# Designing a minibinder for ATP synthase subunit delta

The target was ATP synthase subunit delta from a Bacteroidales bacterium.

Target sequence: MKGTKLAARYAKALFDFAQEKGEIEKVSKDILFINEVFHIYKDLRVTINCPVVRVDKKINILNAIFKSEISEISFRYLQLILRKKREVQITTICEEFVKLYKKYKNIITLNIYSPFTLDEKTLDNVKQKIKAFTQAEVEVITHIKRGLIGGLAFKFDDYYMDLSVKKQLDNIKKELVDKSYQSNF

Starting binder sequence: MSEEAFEEAKEIFRDYGESAMRLAGLVVRLNREKGISDEEVVEIVRRVKEESEGLSAEELYKRLKKALEEQ

Modelled complex:
């Protein structure tokens, strides 16, 4: 079975439970924190994912890092993941939870691919255009992609846009003048 | 937080044994919540550790938490 389907079910269960208890905001902060720790703390990942390490020892390790920093719901959920032998999927479960939370909060992620670092005015202008188009809050993530000669690429939801320098300029000028955005470019 | 900044902070706490993990976790959480730059976080951690030499891990935790929250 693909891990993403199982991880989505685990994330949904936590999300629904947190929402029922009125703690969705606190749990979402905990999930982001847990995910970051698992991404940057290699020794933790190696130890937690080691099959010969006993579950009670893994729980003690998570206690040391998380017990005083996250809610009881979130900590109990980590213990459940360990008892079900799904610890390899902790980061995937966290990422699936974040997707559910962003949908719940009407937040979309705008990925901007550029051969160079964009200035803040350009980023804000694009962000505001997408916000107006989608009627959602927009979270921008920038990526450096050297192969994008003379252009930018945008990705949100299922849309992907690849703009040359000329096309980009034309699109921006049109959007600023008439305040309308055409998704075909 | 970068993996490099995290490893540097973790090394600062190495003398605290098991408590080092709790201290490192606190740093990650507050760096995330307060949006502190990686360089500034490491500087704050180093300063507070030096000011807290000889104190318990719990006292270091409290002082570090306060210093990071004031950012």
């Amino acid at each position: 079975m693909k891990g993403t389907k199982l991880a989505a079910r685990y994330a949904k269960a936590l999300f629904d439970f947190a929402q029922e208890k009125g703690e969705i905001e606190k749990v979402s902060k905990d999930i982001l924190f847990i995910n970051e720790v698992f991404h940057i703390y290699k020794d933790l990942r190696v130890t937690i994912n080691c099959p010969v390490v006993r579950v009670d020892k893994k729980i003690n390790i998570l206690n040391a890092i998380f017990k005083s920093e996250i809610s009881e719901i979130s900590f109990r959920y980590l213990q459940l993941i360990l008892r079900k032998k799904r610890e390899v999927q902790i980061t995937t479960i966290c990422e699936e939870f974040v997707k559910l939370y962003k949908k719940y909060k009407n937040i979309i992620t705008l990925n901007i691919y550029s051969p160079f670092t964009l200035d803040e005015k350009t980023l804000d202008n694009v962000k505001q255009k997408i916000k107006a188009f989608t009627q959602a809050e927009v979270e921008v993530i920038t990526h450096i992609k050297r192969g994008l000669i003379g252009g930018l690429a945008f990705k949100f939801d299922d849309y992907y846009m690849d703009l040359s320098v000329k096309k980009q300029l034309d699109n921006i000028k049109k959007e600023l003048v008439d305040k309308s955005y055409q998704s075909n470019f | 937080m970068s993996e490099e900044a995290f490893e540097e902070a973790k090394e600062i706490f190495r003398d605290y044994g098991e408590s080092a993990m709790r201290l490192a976790g606190l740093v990650v959480r507050l760096n995330r919540e307060k949006g502190i730059s990686d360089e500034e976080v490491v500087e704050i951690v180093r300063r507070v550790k030096e000011e807290s030499e000889g104190l318990s891990a719990e006292e270091l935790y409290k002082r570090l938490k306060k210093a990071l929250e004031e950012q």

All structures and binding outcomes described here were predicted by computation, and none was measured in a laboratory.

## 1. Mutant K10->W/R22->V/G25->D

With K10->W/R22->V/G25->D in the binder, predicted affinity worsened sharply. In the starting design, binder K10 had rested on target Y41 and formed a salt bridge with target D43, while binder R22 hydrogen-bonded to target S68. Binder G25, on helix 2, had grazed target F33 and I65.

The mutant could not be placed reliably. Losing two polar interactions and putting a carboxylate beside hydrophobic residues were both plausible causes. The starting design remained the template, the best design so far and the basis for the next edits.

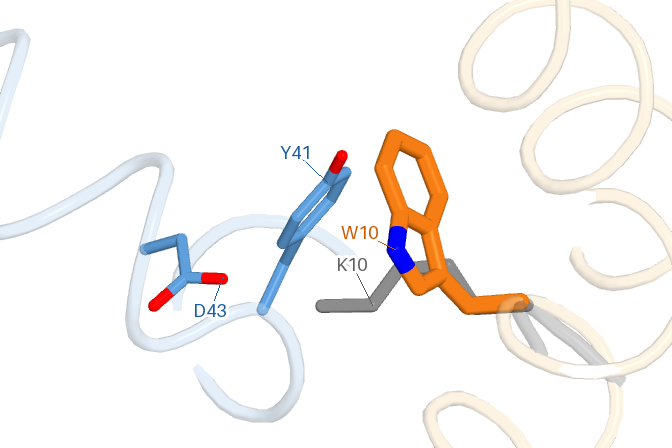
K10->W overlaid on the template's pose near target Y41 and D43, with the old side chain gray, the new one orange and target residues blue. Each close-up shows one of several predicted models, with close polar atoms joined by dashes; the text goes by what most predictions agree on, which may be fewer bonds.

## 2. Mutant G25->A/R32->M/E33->D

The computed change in binding for G25->A/R32->M/E33->D was an increase. All three edits lay on helix 2. The new methyl group of binder A25 met target F33. Binder R32 had touched target L32 and paired with target E36; methionine gave up that salt bridge but lay against target L32, F33 and E36. Binder position 33 made no lasting contact either way.

Elsewhere, binder R29 gained a salt bridge to target D30, and binder K10 lost its bridge to target D43. Better nonpolar coverage of target F33 probably helped, although no edit was isolated. This mutant became the template.

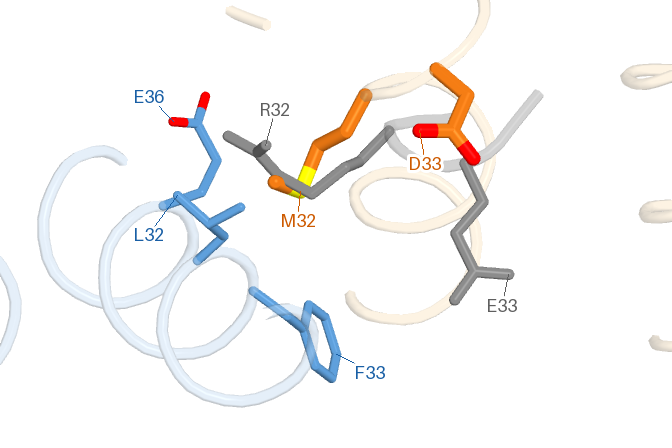
R32->M/E33->D with target L32, F33 and E36.

## 3. Mutant M21->K/R29->L

M21->K/R29->L amounted to a major downgrade in predicted binding. On helix 2, binder M21 had leaned on target Y41. Binder R29 had done three jobs on the target: pairing with D30, covering F33 and hydrogen-bonding to the E69 backbone. No dependable pose emerged. Leucine could make neither polar interaction, and lysine put a charge into a nonpolar contact, so either edit might have been responsible. Both were dropped.

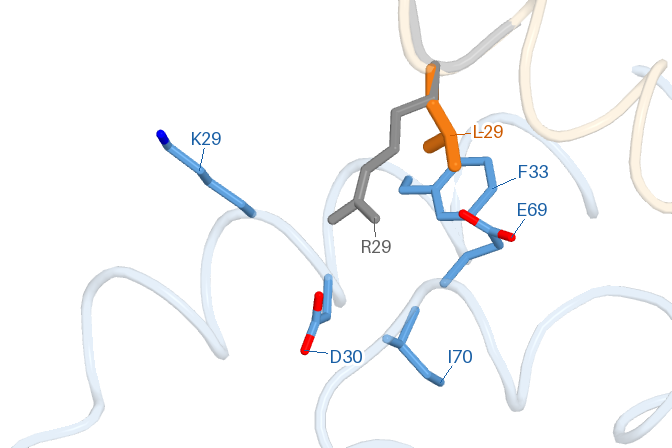
R29->L overlaid on the template's pose, with target K29, D30, F33, E69 and I70.

## 4. Mutant L30->K

With L30->K, modelled affinity worsened greatly. Neither residue at this helix 2 position held a contact with the target. Other interactions shifted, with binder E3 leaving target I40 and binder V28 meeting target F33, but these did not explain so large a loss. The leucine may have supported the binder's own fold, and it stayed in the template.

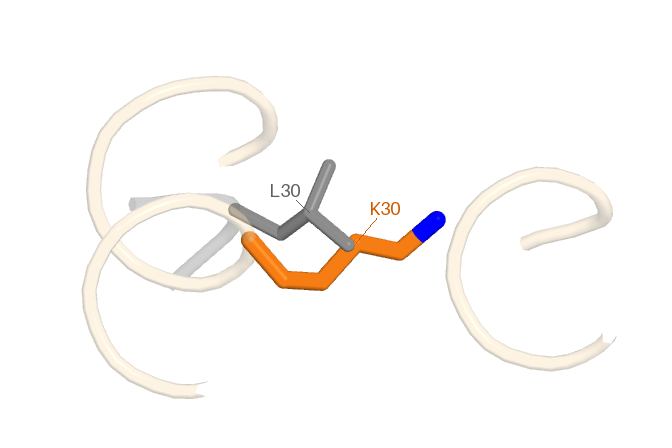
L30->K, with no target residue near enough to draw.

## 5. Mutant M32->Y

For M32->Y, the predicted change in binding was a large decrease. Binder M32 had fitted against target L32, F33 and E36, whereas the tyrosine mutant had no trustworthy placement. This single edit showed that the position itself was sensitive. A rigid, bulky ring probably could not follow a surface that had accommodated the flexible chains of methionine and arginine. Methionine was retained.

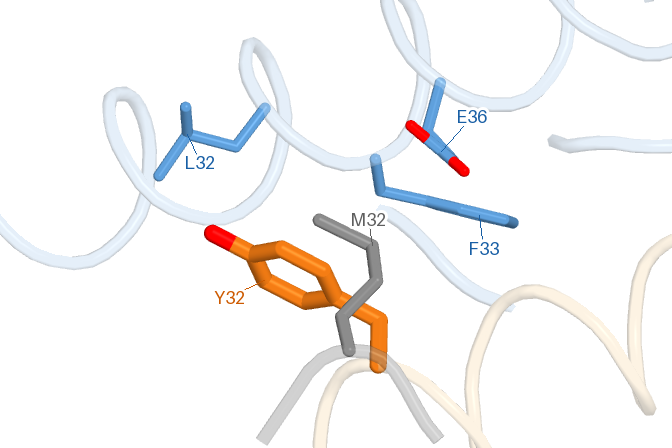
M32->Y beside target L32, F33 and E36.

## 6. Mutant E11->K/V28->I/M32->R

E11->K/V28->I/M32->R counted as a downgrade in computed binding. Binder position 11, on helix 1, stayed off the interface. On helix 2, binder I28 kept valine's contacts with target E36 and I40 and added target V37. Restoring binder R32 recovered the salt bridge to target E36 but surrendered this position's contact with target F33.

This suggested that nonpolar packing there was worth more than an ion pair, though the other edits could also have contributed. The template was unchanged.

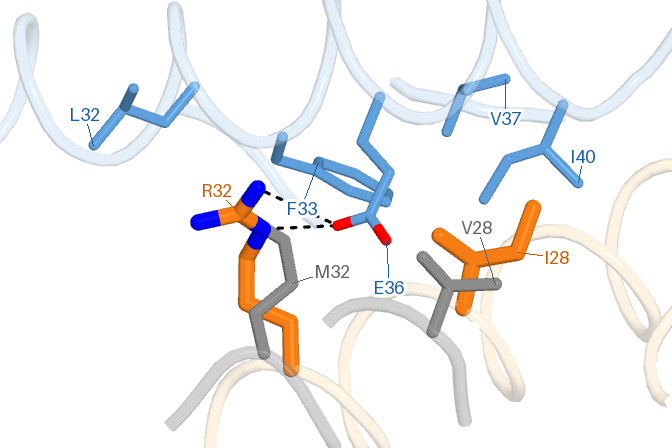
V28->I/M32->R with target L32, F33, E36, V37 and I40.

## 7. Mutant E3->R/V28->W

After E3->R/V28->W, expected affinity fell steeply. Binder E3, on helix 1, had touched target I40, and binder V28 had nestled against target E36 and I40. The mutant's position on the target was uncertain. Tryptophan was probably too large for the space valine occupied, but the charge reversal at binder position 3 could not be excluded. Neither edit was kept.

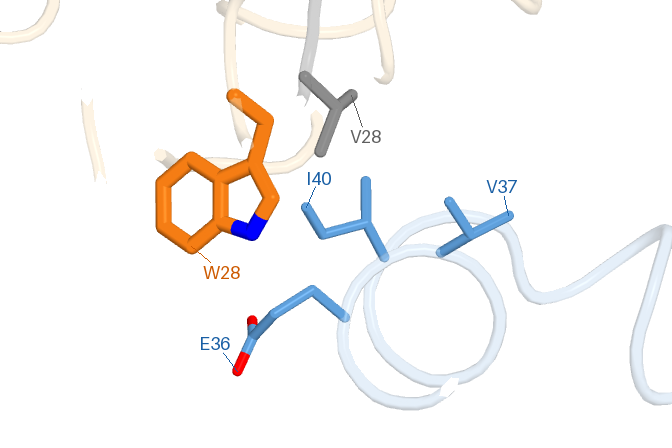
V28->W near target E36, V37 and I40.

## 8. Mutant L26->N

The modelled effect of L26->N was a large decrease in binding. Binder L26, on helix 2, had lain against target E69, and with asparagine no convincing complex was found. Glutamate has nonpolar methylene groups beneath its charged tip, which leucine may have covered better than a polar amide could. Asparagine's low helix propensity offered another explanation. The template kept leucine.

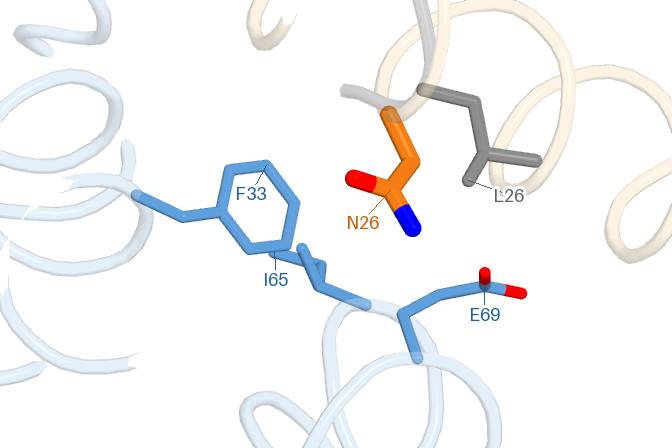
L26->N overlaid on the template's pose, with target F33, I65 and E69.

## 9. Mutant E3->D/F6->Y

E3->D/F6->Y was a severe downgrade in predicted binding. Both of these helix 1 residues had contacted target I40, and binder F6 had also reached target Y41. The new contacts could not be assigned with confidence. Aspartate may have been too short to replace glutamate, or tyrosine's hydroxyl may have been costly to bury. Both edits were discarded.

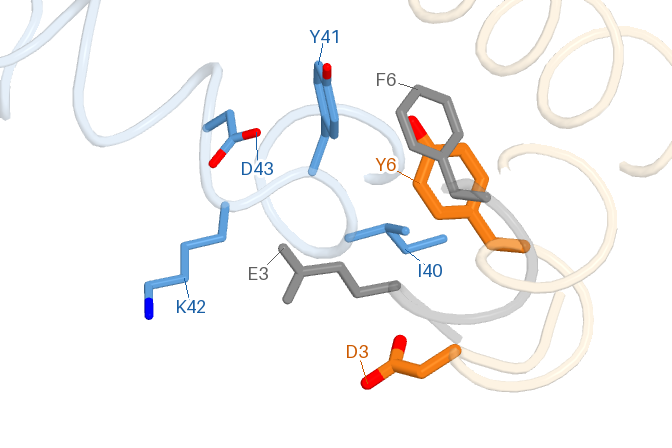
E3->D/F6->Y with target I40, Y41, K42 and D43.

## 10. Mutant M1->F

With M1->F, computed affinity worsened markedly. Binder M1, in the N-terminal loop, had only brushed target E36 and I40. Phenylalanine settled onto target I40, while binder E3 lost its contact with that residue. The ring may have displaced a neighbor rather than adding support, although the contacts did not account for the size of the loss. Methionine stayed.

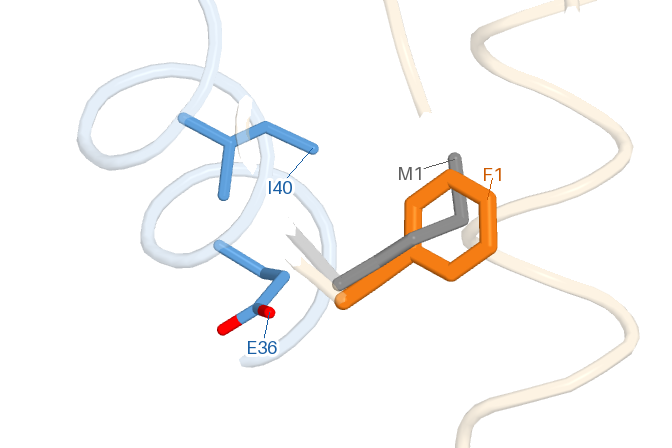
M1->F beside target E36 and I40.

## 11. Mutant L26->I/R29->Q

For L26->I/R29->Q, the expected change in binding was a large decrease. Binder L26 had touched target E69, and binder R29 had engaged target D30, F33 and E69. The mutant gave no reliable pose. Glutamine, shorter and neutral, could not preserve the salt bridge, and beta-branched isoleucine may have fitted poorly in leucine's place. Neither edit entered the template.

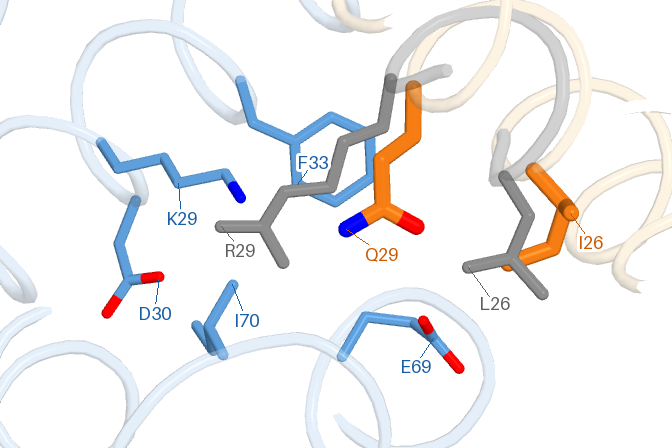
L26->I/R29->Q with target K29, D30, F33, E69 and I70.

## 12. Mutant A9->L/N31->A

A9->L/N31->A amounted to an upgrade in predicted binding. Neither binder position, on helices 1 and 2 respectively, had a stable target contact before or after. Elsewhere, binder K10 regained its salt bridge to target D43, and binder E7 no longer sat close to that like charge. Binder M1 recovered a backbone hydrogen bond to target E36, and binder V28 replaced A25 against target F33.

The benefit was presumably indirect: leucine may have improved internal packing, and alanine favors helices more than asparagine does. Both edits were carried into the new template.

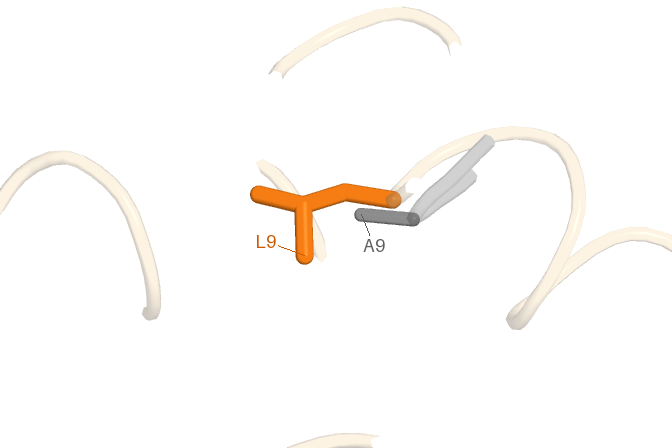
A9->L, with no target residue within drawing range.

## 13. Mutant V45->A

With V45->A, modelled affinity improved. Binder position 45, on helix 3, had no persistent target contact as either residue, and no interactions were gained or lost elsewhere. The contacts therefore left the result unexplained. Alanine might have stabilized the helix or let the bundle settle differently. This mutant became the template.

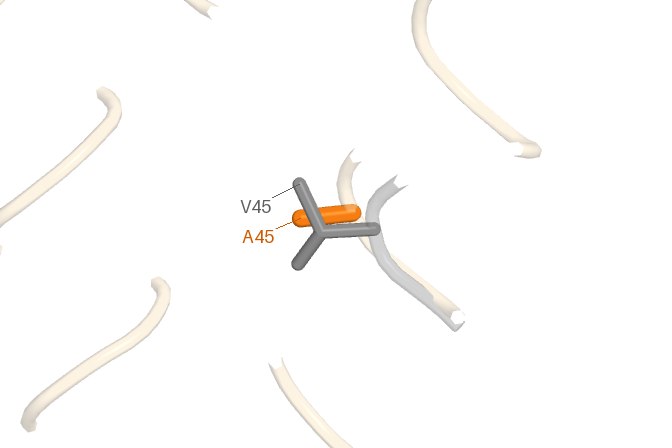
V45->A, with no target residue close enough to show.

## 14. Mutant D15->E/V28->I/M32->R

The computed change in binding for D15->E/V28->I/M32->R was a large decrease. Binder position 15, on helix 1, remained outside the interface. Binder I28 kept target F33 and gained target E36 and V37 but lost target I40, as did binder M1 and E3. Binder R32 again traded target F33 for a salt bridge to target E36, and binder R22 lost its hydrogen bond to target S68.

Uncovering target I40 may have made this costlier than mutant 6. Since V28->I and M32->R came together both times, their effects could not be separated. The template stood.

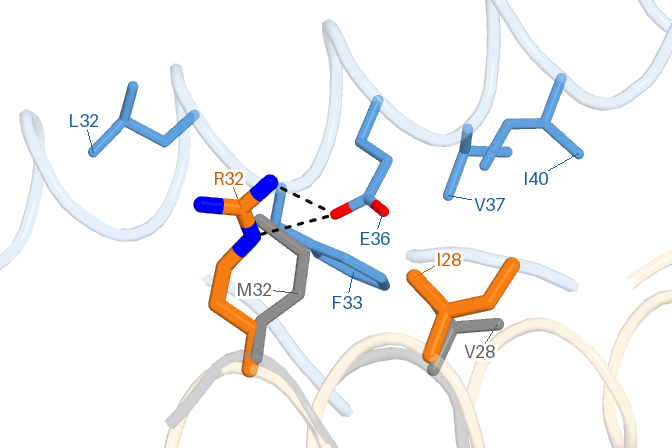
V28->I/M32->R among target L32, F33, E36, V37 and I40.

## 15. Mutant M21->S/R29->Q/M32->L

M21->S/R29->Q/M32->L represented a major downgrade in expected binding. No credible bound arrangement emerged, so the explanation rested on the old contacts. Serine was probably too short to reach target Y41 as binder M21 had, and glutamine lacked the charge that paired binder R29 with target D30. Branched leucine may not have matched methionine's fit over target L32, F33 and E36. All three edits were dropped.

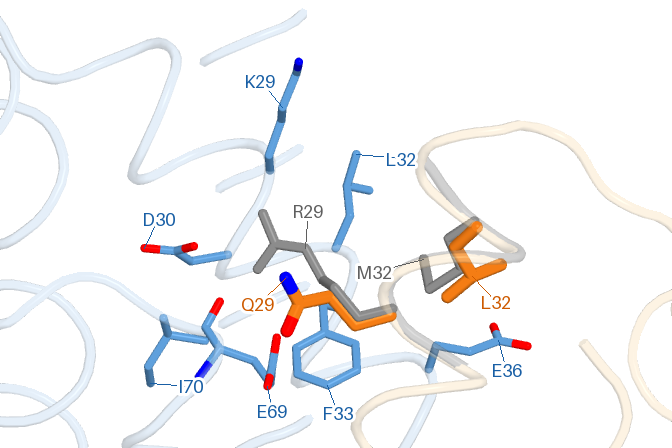
R29->Q/M32->L overlaid on the template's pose, with target residues including D30, L32, F33, E36 and E69.

## 16. Mutant S2->L/K10->L/R29->Q

After S2->L/K10->L/R29->Q, predicted affinity was far worse. Binder S2, in the N-terminal loop, had no regular target partner, whereas binder K10 had rested on target Y41 and binder R29 had engaged target K29, D30, F33 and E69. Like every mutant that replaced this arginine, this one lacked a dependable pose. That pattern implicated binder R29, although it was never edited alone. The template was kept.

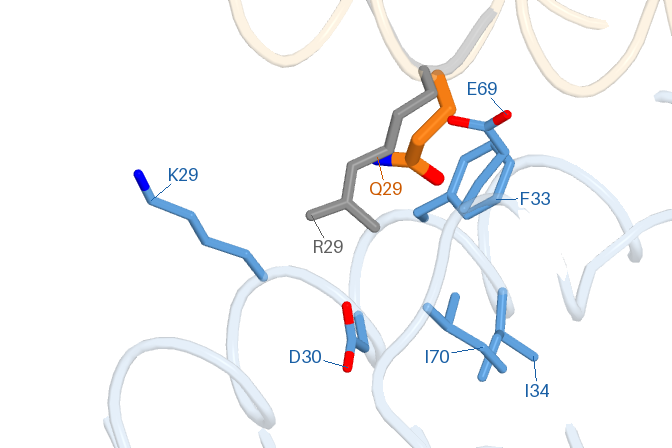
R29->Q overlaid on the template's pose, with target K29, D30, F33, I34, E69 and I70.

## 17. Mutant F6->Y/A25->L

For F6->Y/A25->L, the modelled change in binding was a large decrease. Binder Y6 preserved phenylalanine's contacts with target I40 and Y41, and binder L25 kept target I65 while adding target V37. However, binder V28 lost target F33, and binder M1 lost target I40. Leucine may have wedged the surfaces apart, but F6->Y, shared with mutant 9, was also a suspect. Neither edit was adopted.

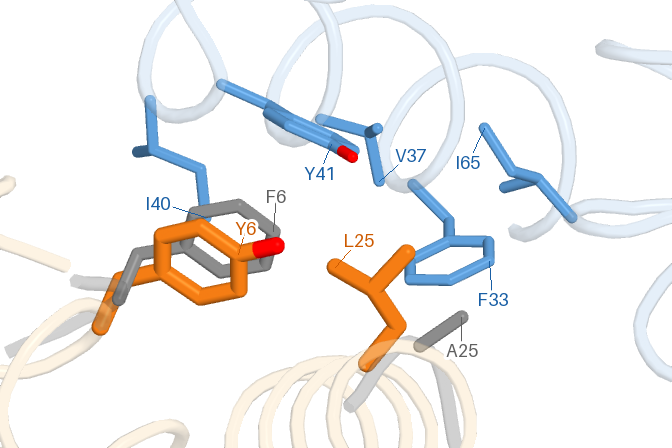
F6->Y/A25->L with target F33, V37, I40, Y41 and I65.

## The final design and what the target favored

The best design was mutant 13, which carried A9->L/G25->A/N31->A/R32->M/E33->D/V45->A and was predicted to bind far better than the starting design.

Final binder sequence: MSEEAFEELKEIFRDYGESAMRLAALVVRLAMDKGISDEEVVEIARRVKEESEGLSAEELYKRLKKALEEQ

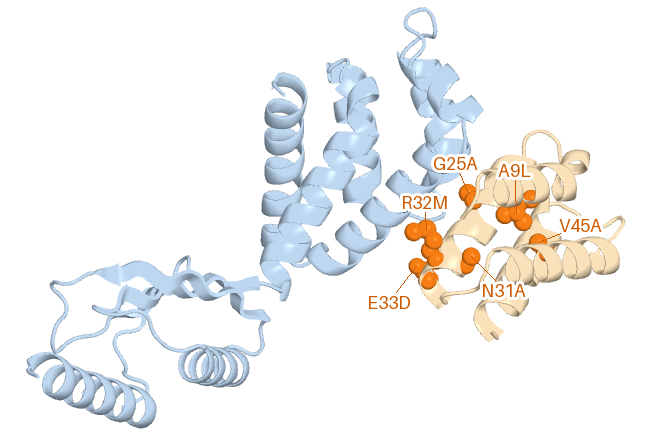
The whole final complex, with the target pale blue, the binder pale orange and side chains that differ from the start as orange spheres.

The predictions favored a binder whose helix 2 covered the target's hydrophobic patch with closely sized side chains. That meant a small alanine at 25 against target I65, a compact valine at 28 against target F33 and I40, and a flexible methionine at 32 across target L32, F33 and E36. On the binder, M1, E3 and aromatic F6 covered target I40, while F6 and the long chains of K10 and M21 met target Y41.

At the polar edge, they favored arginine at binder position 29, able to reach both target D30 and the target E69 backbone, with leucine at 26 against that same glutamate. Binder R22 and Y61 supplied hydrogen bonds to target S68 and E69, respectively. Away from the interface, helix-friendly binder residues were preferred: A45, the L9 and A31 pair, and the original L30.

The clearest binder edits to avoid were M1->F, L26->N, L30->K and M32->Y, each of which alone greatly weakened predicted binding. Combined edits argued less directly against replacing binder R29 or M21, adding a hydroxyl to F6, enlarging V28, returning to arginine at 32, or putting bulk or charge at 25.